Researcher: The site on this sigma-70 RNA polymerase subunit from Oscillospiraceae mixes charged side chains with aromatic and aliphatic patches, so a 68-residue helical minibinder has to satisfy both kinds of chemistry at once.

The target is: MEDKLLIDGLFARDERSVARLEEKYSGYCYTVAYAVVRCREDAQECVGDAMLGAWNSIPPNRPENLGAYVGRIARNSALNMLKARRSKKRGEKNVALALDELSECIPSAENTEQQADTVLLREAVNGFLDSLERERRIVFIQRYWYMLGISEIAAERGMTEGAVKMSLKRTRDSLKIFLEKEGFTV

The starting binder is: MKKEKEIYLELLVAEAKELFNDLKKVLEKAKEKGKIDEKDKEKIEDLIEQIIAVMNNIIELKKKIKKE

Modeller: Every structure and binding change here is computed by a structure prediction model, and none is measured. Each mutant is compared with the parent, meaning the best design so far.

Researcher: What do Y8K and L11W do to the binder's affinity?

Modeller: They lower the predicted affinity. On the first helix, binder Tyr8 packs against target Tyr28 and Thr31 and hydrogen-bonds to the Tyr28 backbone; lysine keeps only the Tyr28 packing. Binder Trp11 adds target Tyr25 as the pose shifts, but that apparently does not compensate.

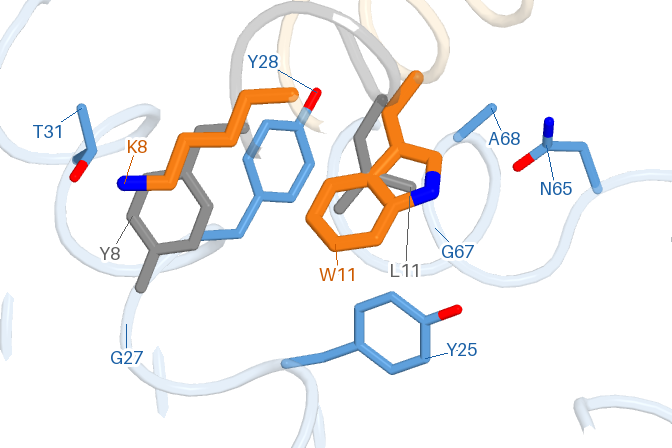
Y8K and L11W near target Tyr25, Tyr28 and Thr31, with old side chains gray, new ones orange and target residues blue. The close-ups each come from a single predicted structure, whose polar contacts are dashed; the discussion ignores those that don't recur across predictions.

Researcher: Tell me whether A53S with M55L binds better or worse than the parent.

Modeller: Better, in the prediction, so this becomes the parent. On the second helix, binder Ala53 only packs against target Arg75. In a shifted pose, serine adds hydrogen bonding to that arginine and reaches target Leu79. Binder Leu55 grazes target Val125 and Leu129. The hydroxyl is a plausible cause, though neither swap appears alone.

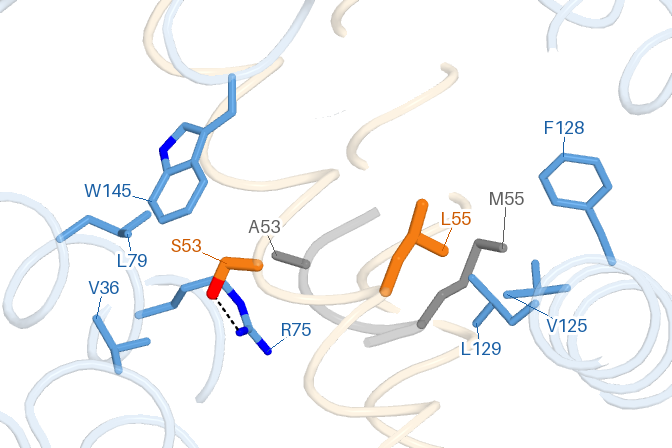
A53S and M55L with target Arg75, Leu79, Val125 and Leu129.

Researcher: Do Y8L and L9Q damage the interface?

Modeller: Yes, predicted binding suffers badly, and no reliable pose emerges. Binder Leu9 has no stable target partner, whereas Tyr8 lies against target Gly27, Tyr28 and Thr31. Leucine cannot supply tyrosine's side-chain hydrogen bond, which may be the greater loss.

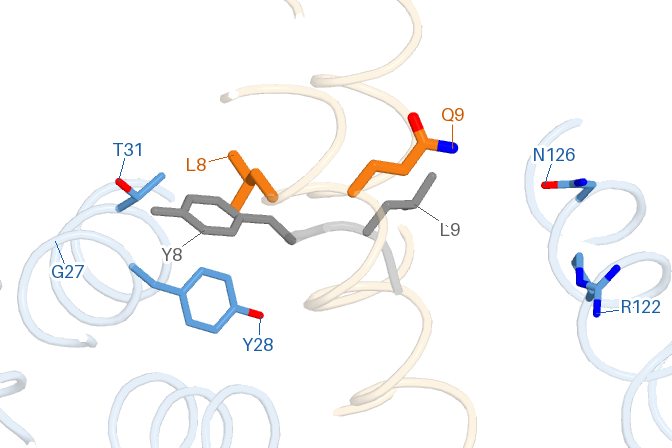
Y8L and L9Q with target Gly27, Tyr28, Thr31 and Arg122.

Researcher: How do L11V and I44N affect affinity?

Modeller: It is predicted to fall sharply. Binder Val11 keeps leucine's contacts with target Tyr28 and Gly67 and adds Ala68, but the pose moves and binder Tyr8 leaves target Thr31. Binder Asn44 only brushes target Arg172. Both swaps may weaken the binder's helices, a cost the contacts would not show.

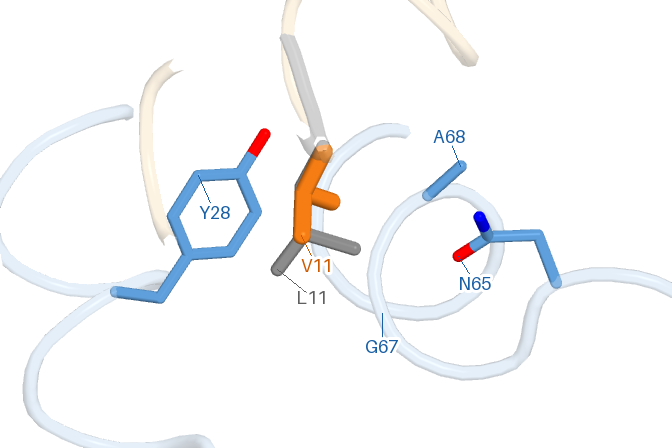
L11V near target Tyr28, Gly67 and Ala68, with the old binder laid onto the new pose.

Researcher: Is binding better or worse with E15F and Q50I?

Modeller: Far worse by prediction, with no dependable pose. In the parent, binder Glu15 forms a salt bridge with target Arg75, and binder Gln50 hydrogen-bonds to target Arg72 and Asn76. Hydrophobic replacements probably leave this polar patch short of partners.

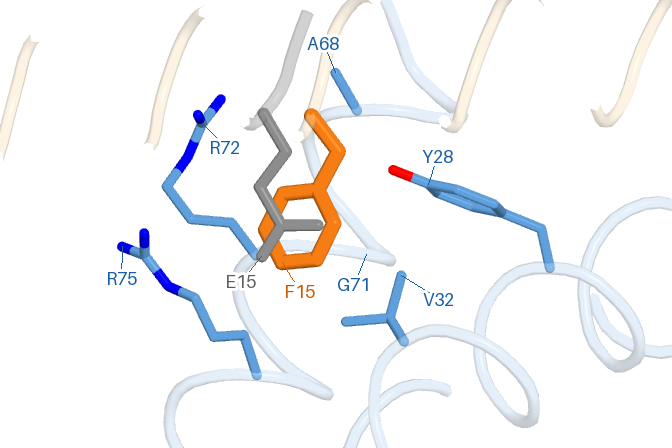
E15F beside target Arg72 and Arg75.

Researcher: Can you tell me whether E10R and Q50R harm the interface?

Modeller: Yes, heavily, according to the model. Binder Arg50 still bonds to target Asn76 and reaches Leu79, but loses the hydrogen bond to Arg72 as the pose shifts. Binder Arg10 gives up glutamate's faint contact with target Arg122. Both bring positive charge toward target arginines, so repulsion is plausible.

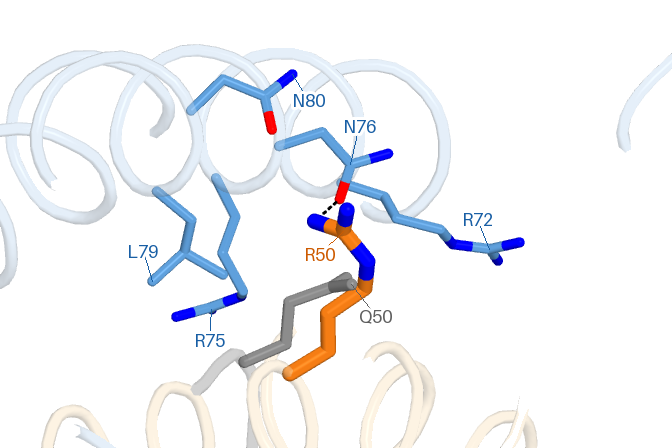
Q50R among target Arg72, Arg75, Asn76 and Leu79.

Researcher: What happens to affinity with D22W and I58L?

Modeller: The predicted drop is large. Binder Asp22 loses its salt bridge to target Arg72, which tryptophan merely skims, and binder Gln50 also loses its bond to that arginine. Binder Leu58 lacks isoleucine's packing against target Leu129. A new salt bridge from binder Glu45 to target Arg90 seems too little in return.

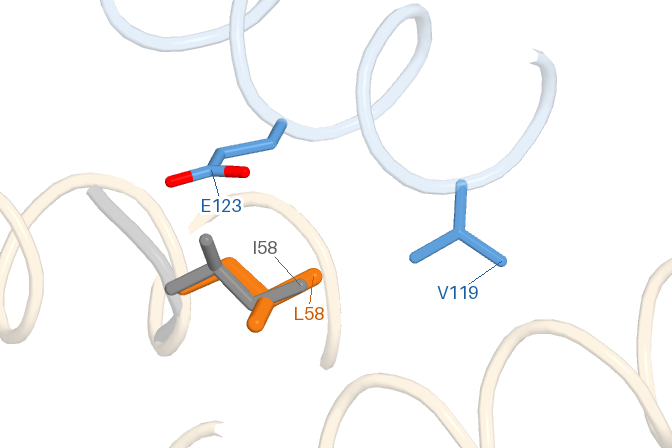
I58L with target Val119 and Glu123, the old binder superimposed on the new pose.

Researcher: Tell me how K17Y with L47E compares with the parent.

Modeller: Predicted binding is worse. Binder Tyr17 keeps lysine's contact with target Leu121 and adds Gln114 and Phe184, while binder Glu47 forms a salt bridge with target Arg72. The pose shifts, and these apparent gains do not explain the decline.

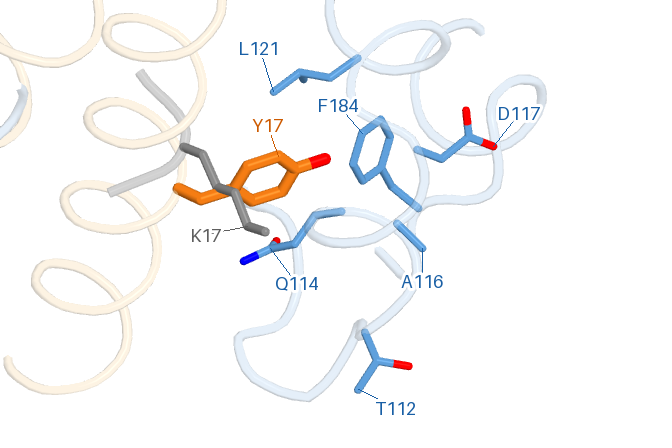
K17Y near target Gln114, Leu121 and Phe184.

Researcher: Would S53W and N57D hurt the interface?

Modeller: No, predicted binding holds about level, and the parent stays. Binder Trp53 trades serine's bonding to target Arg75 for packing against Val36 and Trp145, while binder residue 57 goes from a hydrogen bond to a salt bridge with Arg75. The pose shifts, and binder Glu60 loses target Arg38. Gains and losses may cancel.

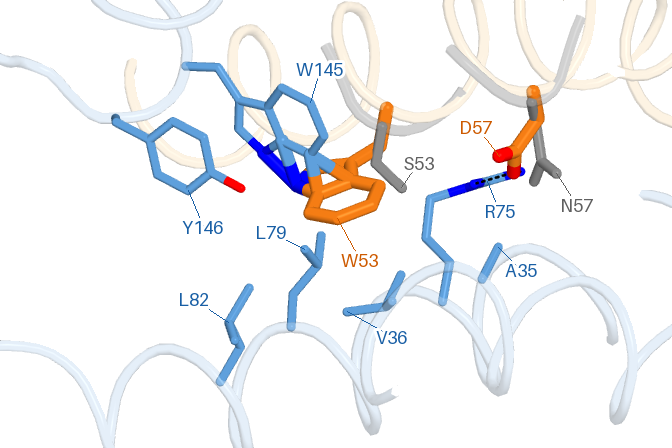
S53W and N57D with target Val36, Arg75, Leu79 and Trp145.

Researcher: What do L11F and I59M do to affinity?

Modeller: They raise it in the model, and both swaps carry forward into the new parent. Binder Phe11 keeps target Tyr28 and Gly67 and adds Tyr25 and Asn65, although binder Tyr8 slips off target Thr31. Binder Met59 meets target Leu129 and Arg137, as isoleucine does. A flat ring may suit the space beside the tyrosines, but methionine could contribute too.

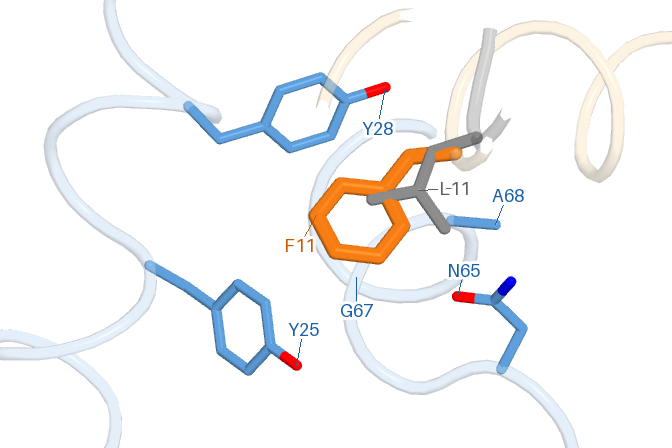
L11F with target Tyr25, Tyr28, Asn65 and Gly67.

Researcher: Do F20D and N56Q leave binding better or worse?

Modeller: Worse, as predicted. Binder Asp20 forms a salt bridge with target Arg122, where phenylalanine has no lasting contact, and residue 56 loses its light touch on target Ile141. The pose shifts, costing binder Glu15, Lys17 and Ile48 their packing against target Arg75, Leu121 and Leu102 respectively. That may outweigh the new charge pair.

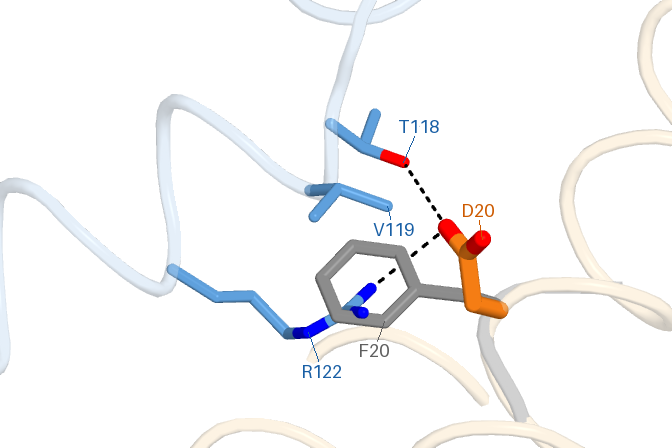
F20D near target Thr118 and Arg122, with the old binder overlaid on the new pose.

Researcher: Could you say whether L55Y and N56V damage the interface?

Modeller: Yes, binding is expected to suffer. Binder Val56 gains target Trp145, but Tyr55 loses leucine's packing against target Val125, and binder Ile58 comes away from target Leu129. Tyrosine may be too bulky or polar for this aliphatic patch.

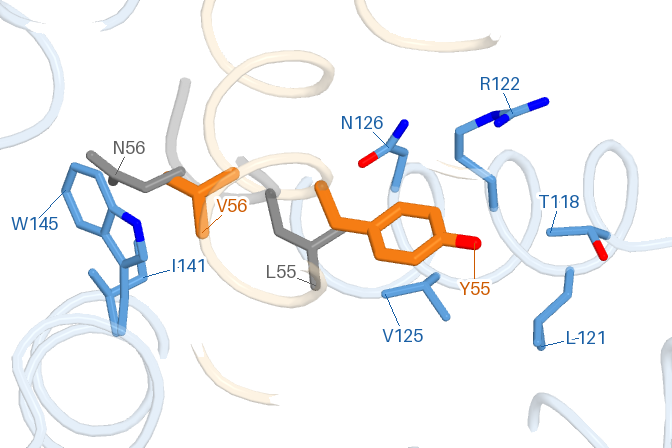
L55Y and N56V with target Val125, Ile141 and Trp145.

Researcher: How does affinity respond to N56Q with K67E?

Modeller: Predicted affinity holds steady, so the parent remains. Binder Gln56 now rests against target Trp145 in a shifted pose, and binder residue 67 has no regular target contact with either charge. Since N56Q is tolerated here, F20D is the likelier liability in the earlier pair.

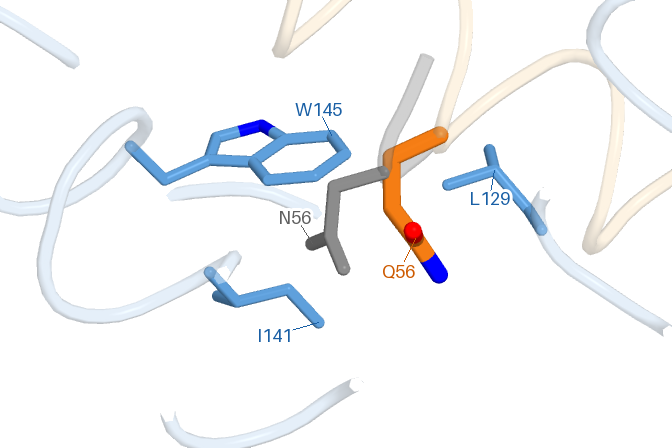
N56Q near target Leu129, Ile141 and Trp145.

Researcher: Tell me whether F11R and L47F bind better or worse than the parent.

Modeller: Worse, the model predicts. Binder Arg11 keeps target Tyr25, Tyr28 and Gly67 but loses Asn65, and binder Phe47, like leucine, hardly meets target Arg72. The pose shifts and packing is lost elsewhere, including binder Ile44 against target Leu99. A flexible, charged chain may replace the ring poorly.

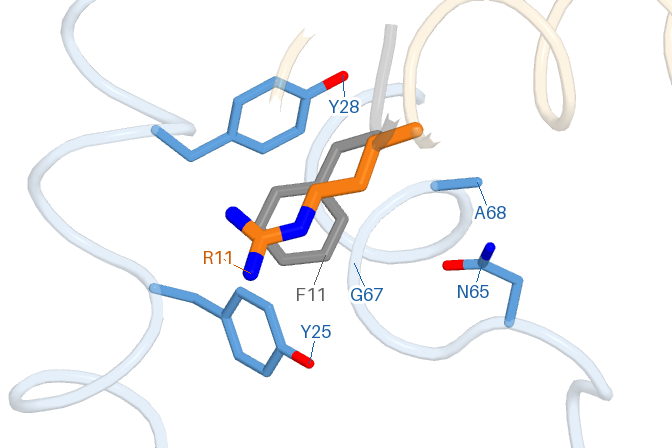
F11R beside target Tyr25, Tyr28, Asn65 and Gly67.

Researcher: Is the interface harmed by A16K and N57F?

Modeller: Yes, predicted binding suffers greatly. Binder Phe57 gives up the hydrogen bond to target Arg75 and lies against Thr31 and Val32 instead. The pose moves, and binder Leu55 leaves target Val125. Binder residue 16 has no steady partner either way, so I suspect the lost polar contact.

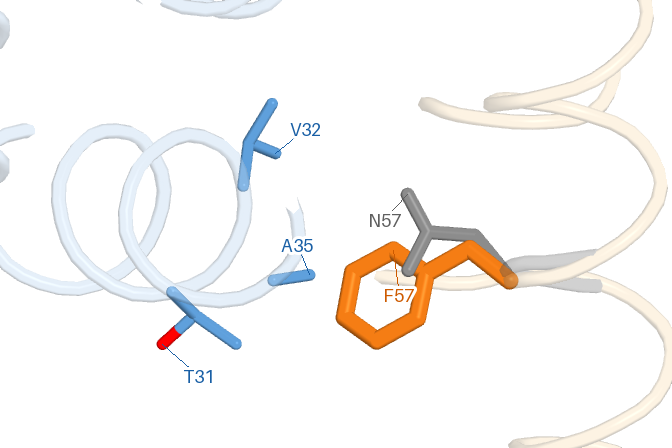
N57F near target Thr31, Val32 and Ala35, with the old binder placed on the new pose.

Researcher: What do N57E and E60D do to affinity?

Modeller: They cut the predicted affinity steeply, leaving no trustworthy pose. In the parent, binder Asn57 bonds to target Arg75 and binder Glu60 pairs with target Arg38. Aspartate at 57 is tolerated in an earlier mutant, so length may matter more than charge: glutamate could overshoot, while Asp60 could fall short.

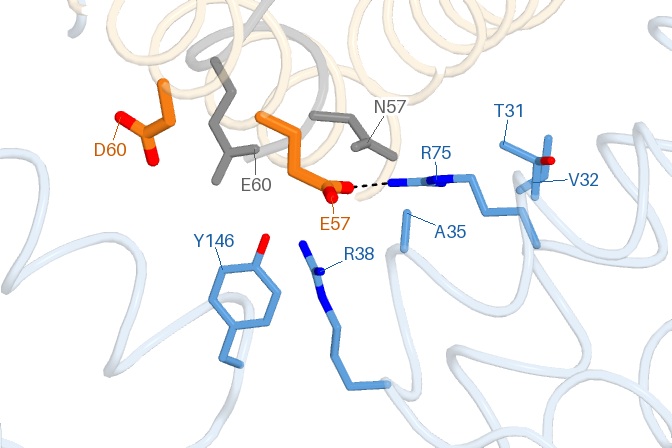
N57E and E60D with target Arg38 and Arg75.

Researcher: Is F11I with S53E better or worse for binding?

Modeller: Much worse, by prediction. Binder Ile11 gains target Ala68 but loses Tyr25 and Asn65. Binder Glu53 packs against target Val36 and Arg75, yet loses serine's hydrogen bond and forms no salt bridge. An opposite charge nearby seems insufficient without suitable geometry.

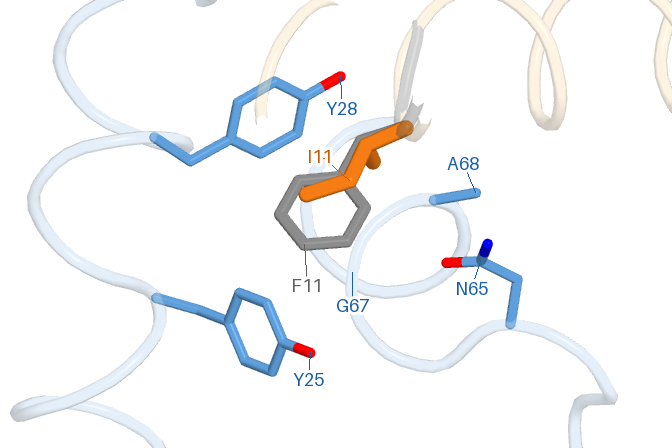
F11I near target Tyr25, Tyr28, Asn65 and Ala68, with the old binder laid over the new pose.

Researcher: Would you be able to tell me whether F11K and K17Q damage the interface?

Modeller: Yes, the expected loss is large. Binder Lys11, like arginine, misses target Asn65, and binder Gln17 keeps target Leu121 but loses Thr118. Placing a charge where the ring sits may be costly, though these modest contact changes do not account for the size of the fall.

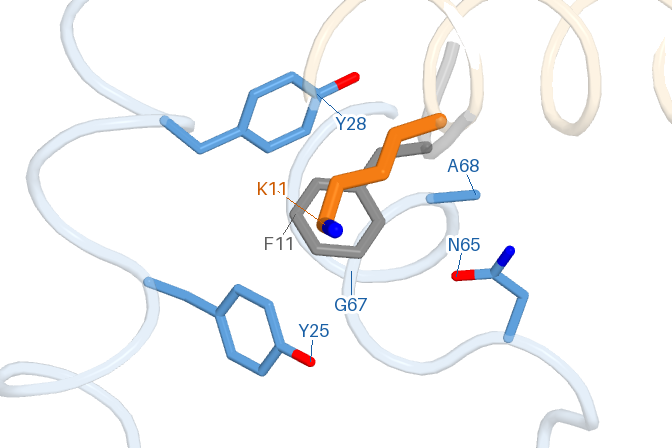
F11K with target Tyr25, Tyr28, Asn65 and Gly67.

Researcher: Which design is best overall?

Modeller: The one carrying A53S, M55L, L11F and I59M. It is predicted to bind far better than the start, with a confidently modelled interface.

Its sequence is: MKKEKEIYLEFLVAEAKELFNDLKKVLEKAKEKGKIDEKDKEKIEDLIEQIISVLNNIMELKKKIKKE

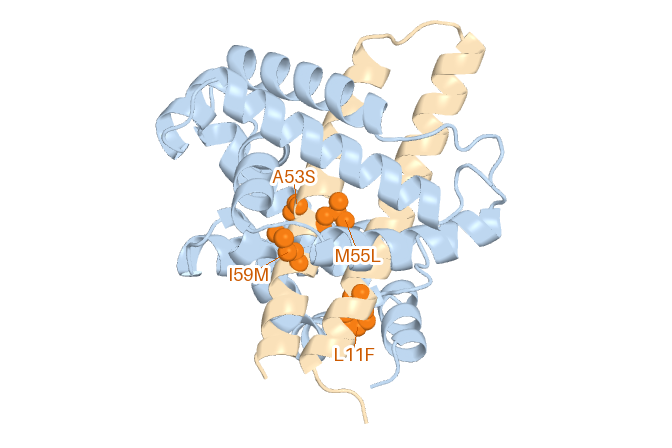
The final complex, with the target pale blue, the binder pale orange and side chains that differ from the start as orange spheres.

Researcher: What does this target want from a binder?

Modeller: Because the swaps come in pairs, each preference is an inference. The predictions favor aromatic binder residues, Tyr8 and Phe11, against the target patch around Tyr25, Tyr28 and Gly67. They favor acidic or polar partners for target Arg72 and Arg75: binder Glu15, Asp22, Gln50, Ser53 and a short side chain such as Asn57. Binder Leu55, Ile58 and Met59 supply nonaromatic, hydrophobic packing against target Val125 and Leu129, while binder Glu60 reaches target Arg38.

They disfavor positively charged or beta-branched residues at binder position 11, replacing Tyr8, and putting hydrophobic or positive side chains in place of the arginines' partners, unless another residue makes up the loss. An extra salt bridge is no assurance of better predicted binding, especially when existing contacts are lost with it.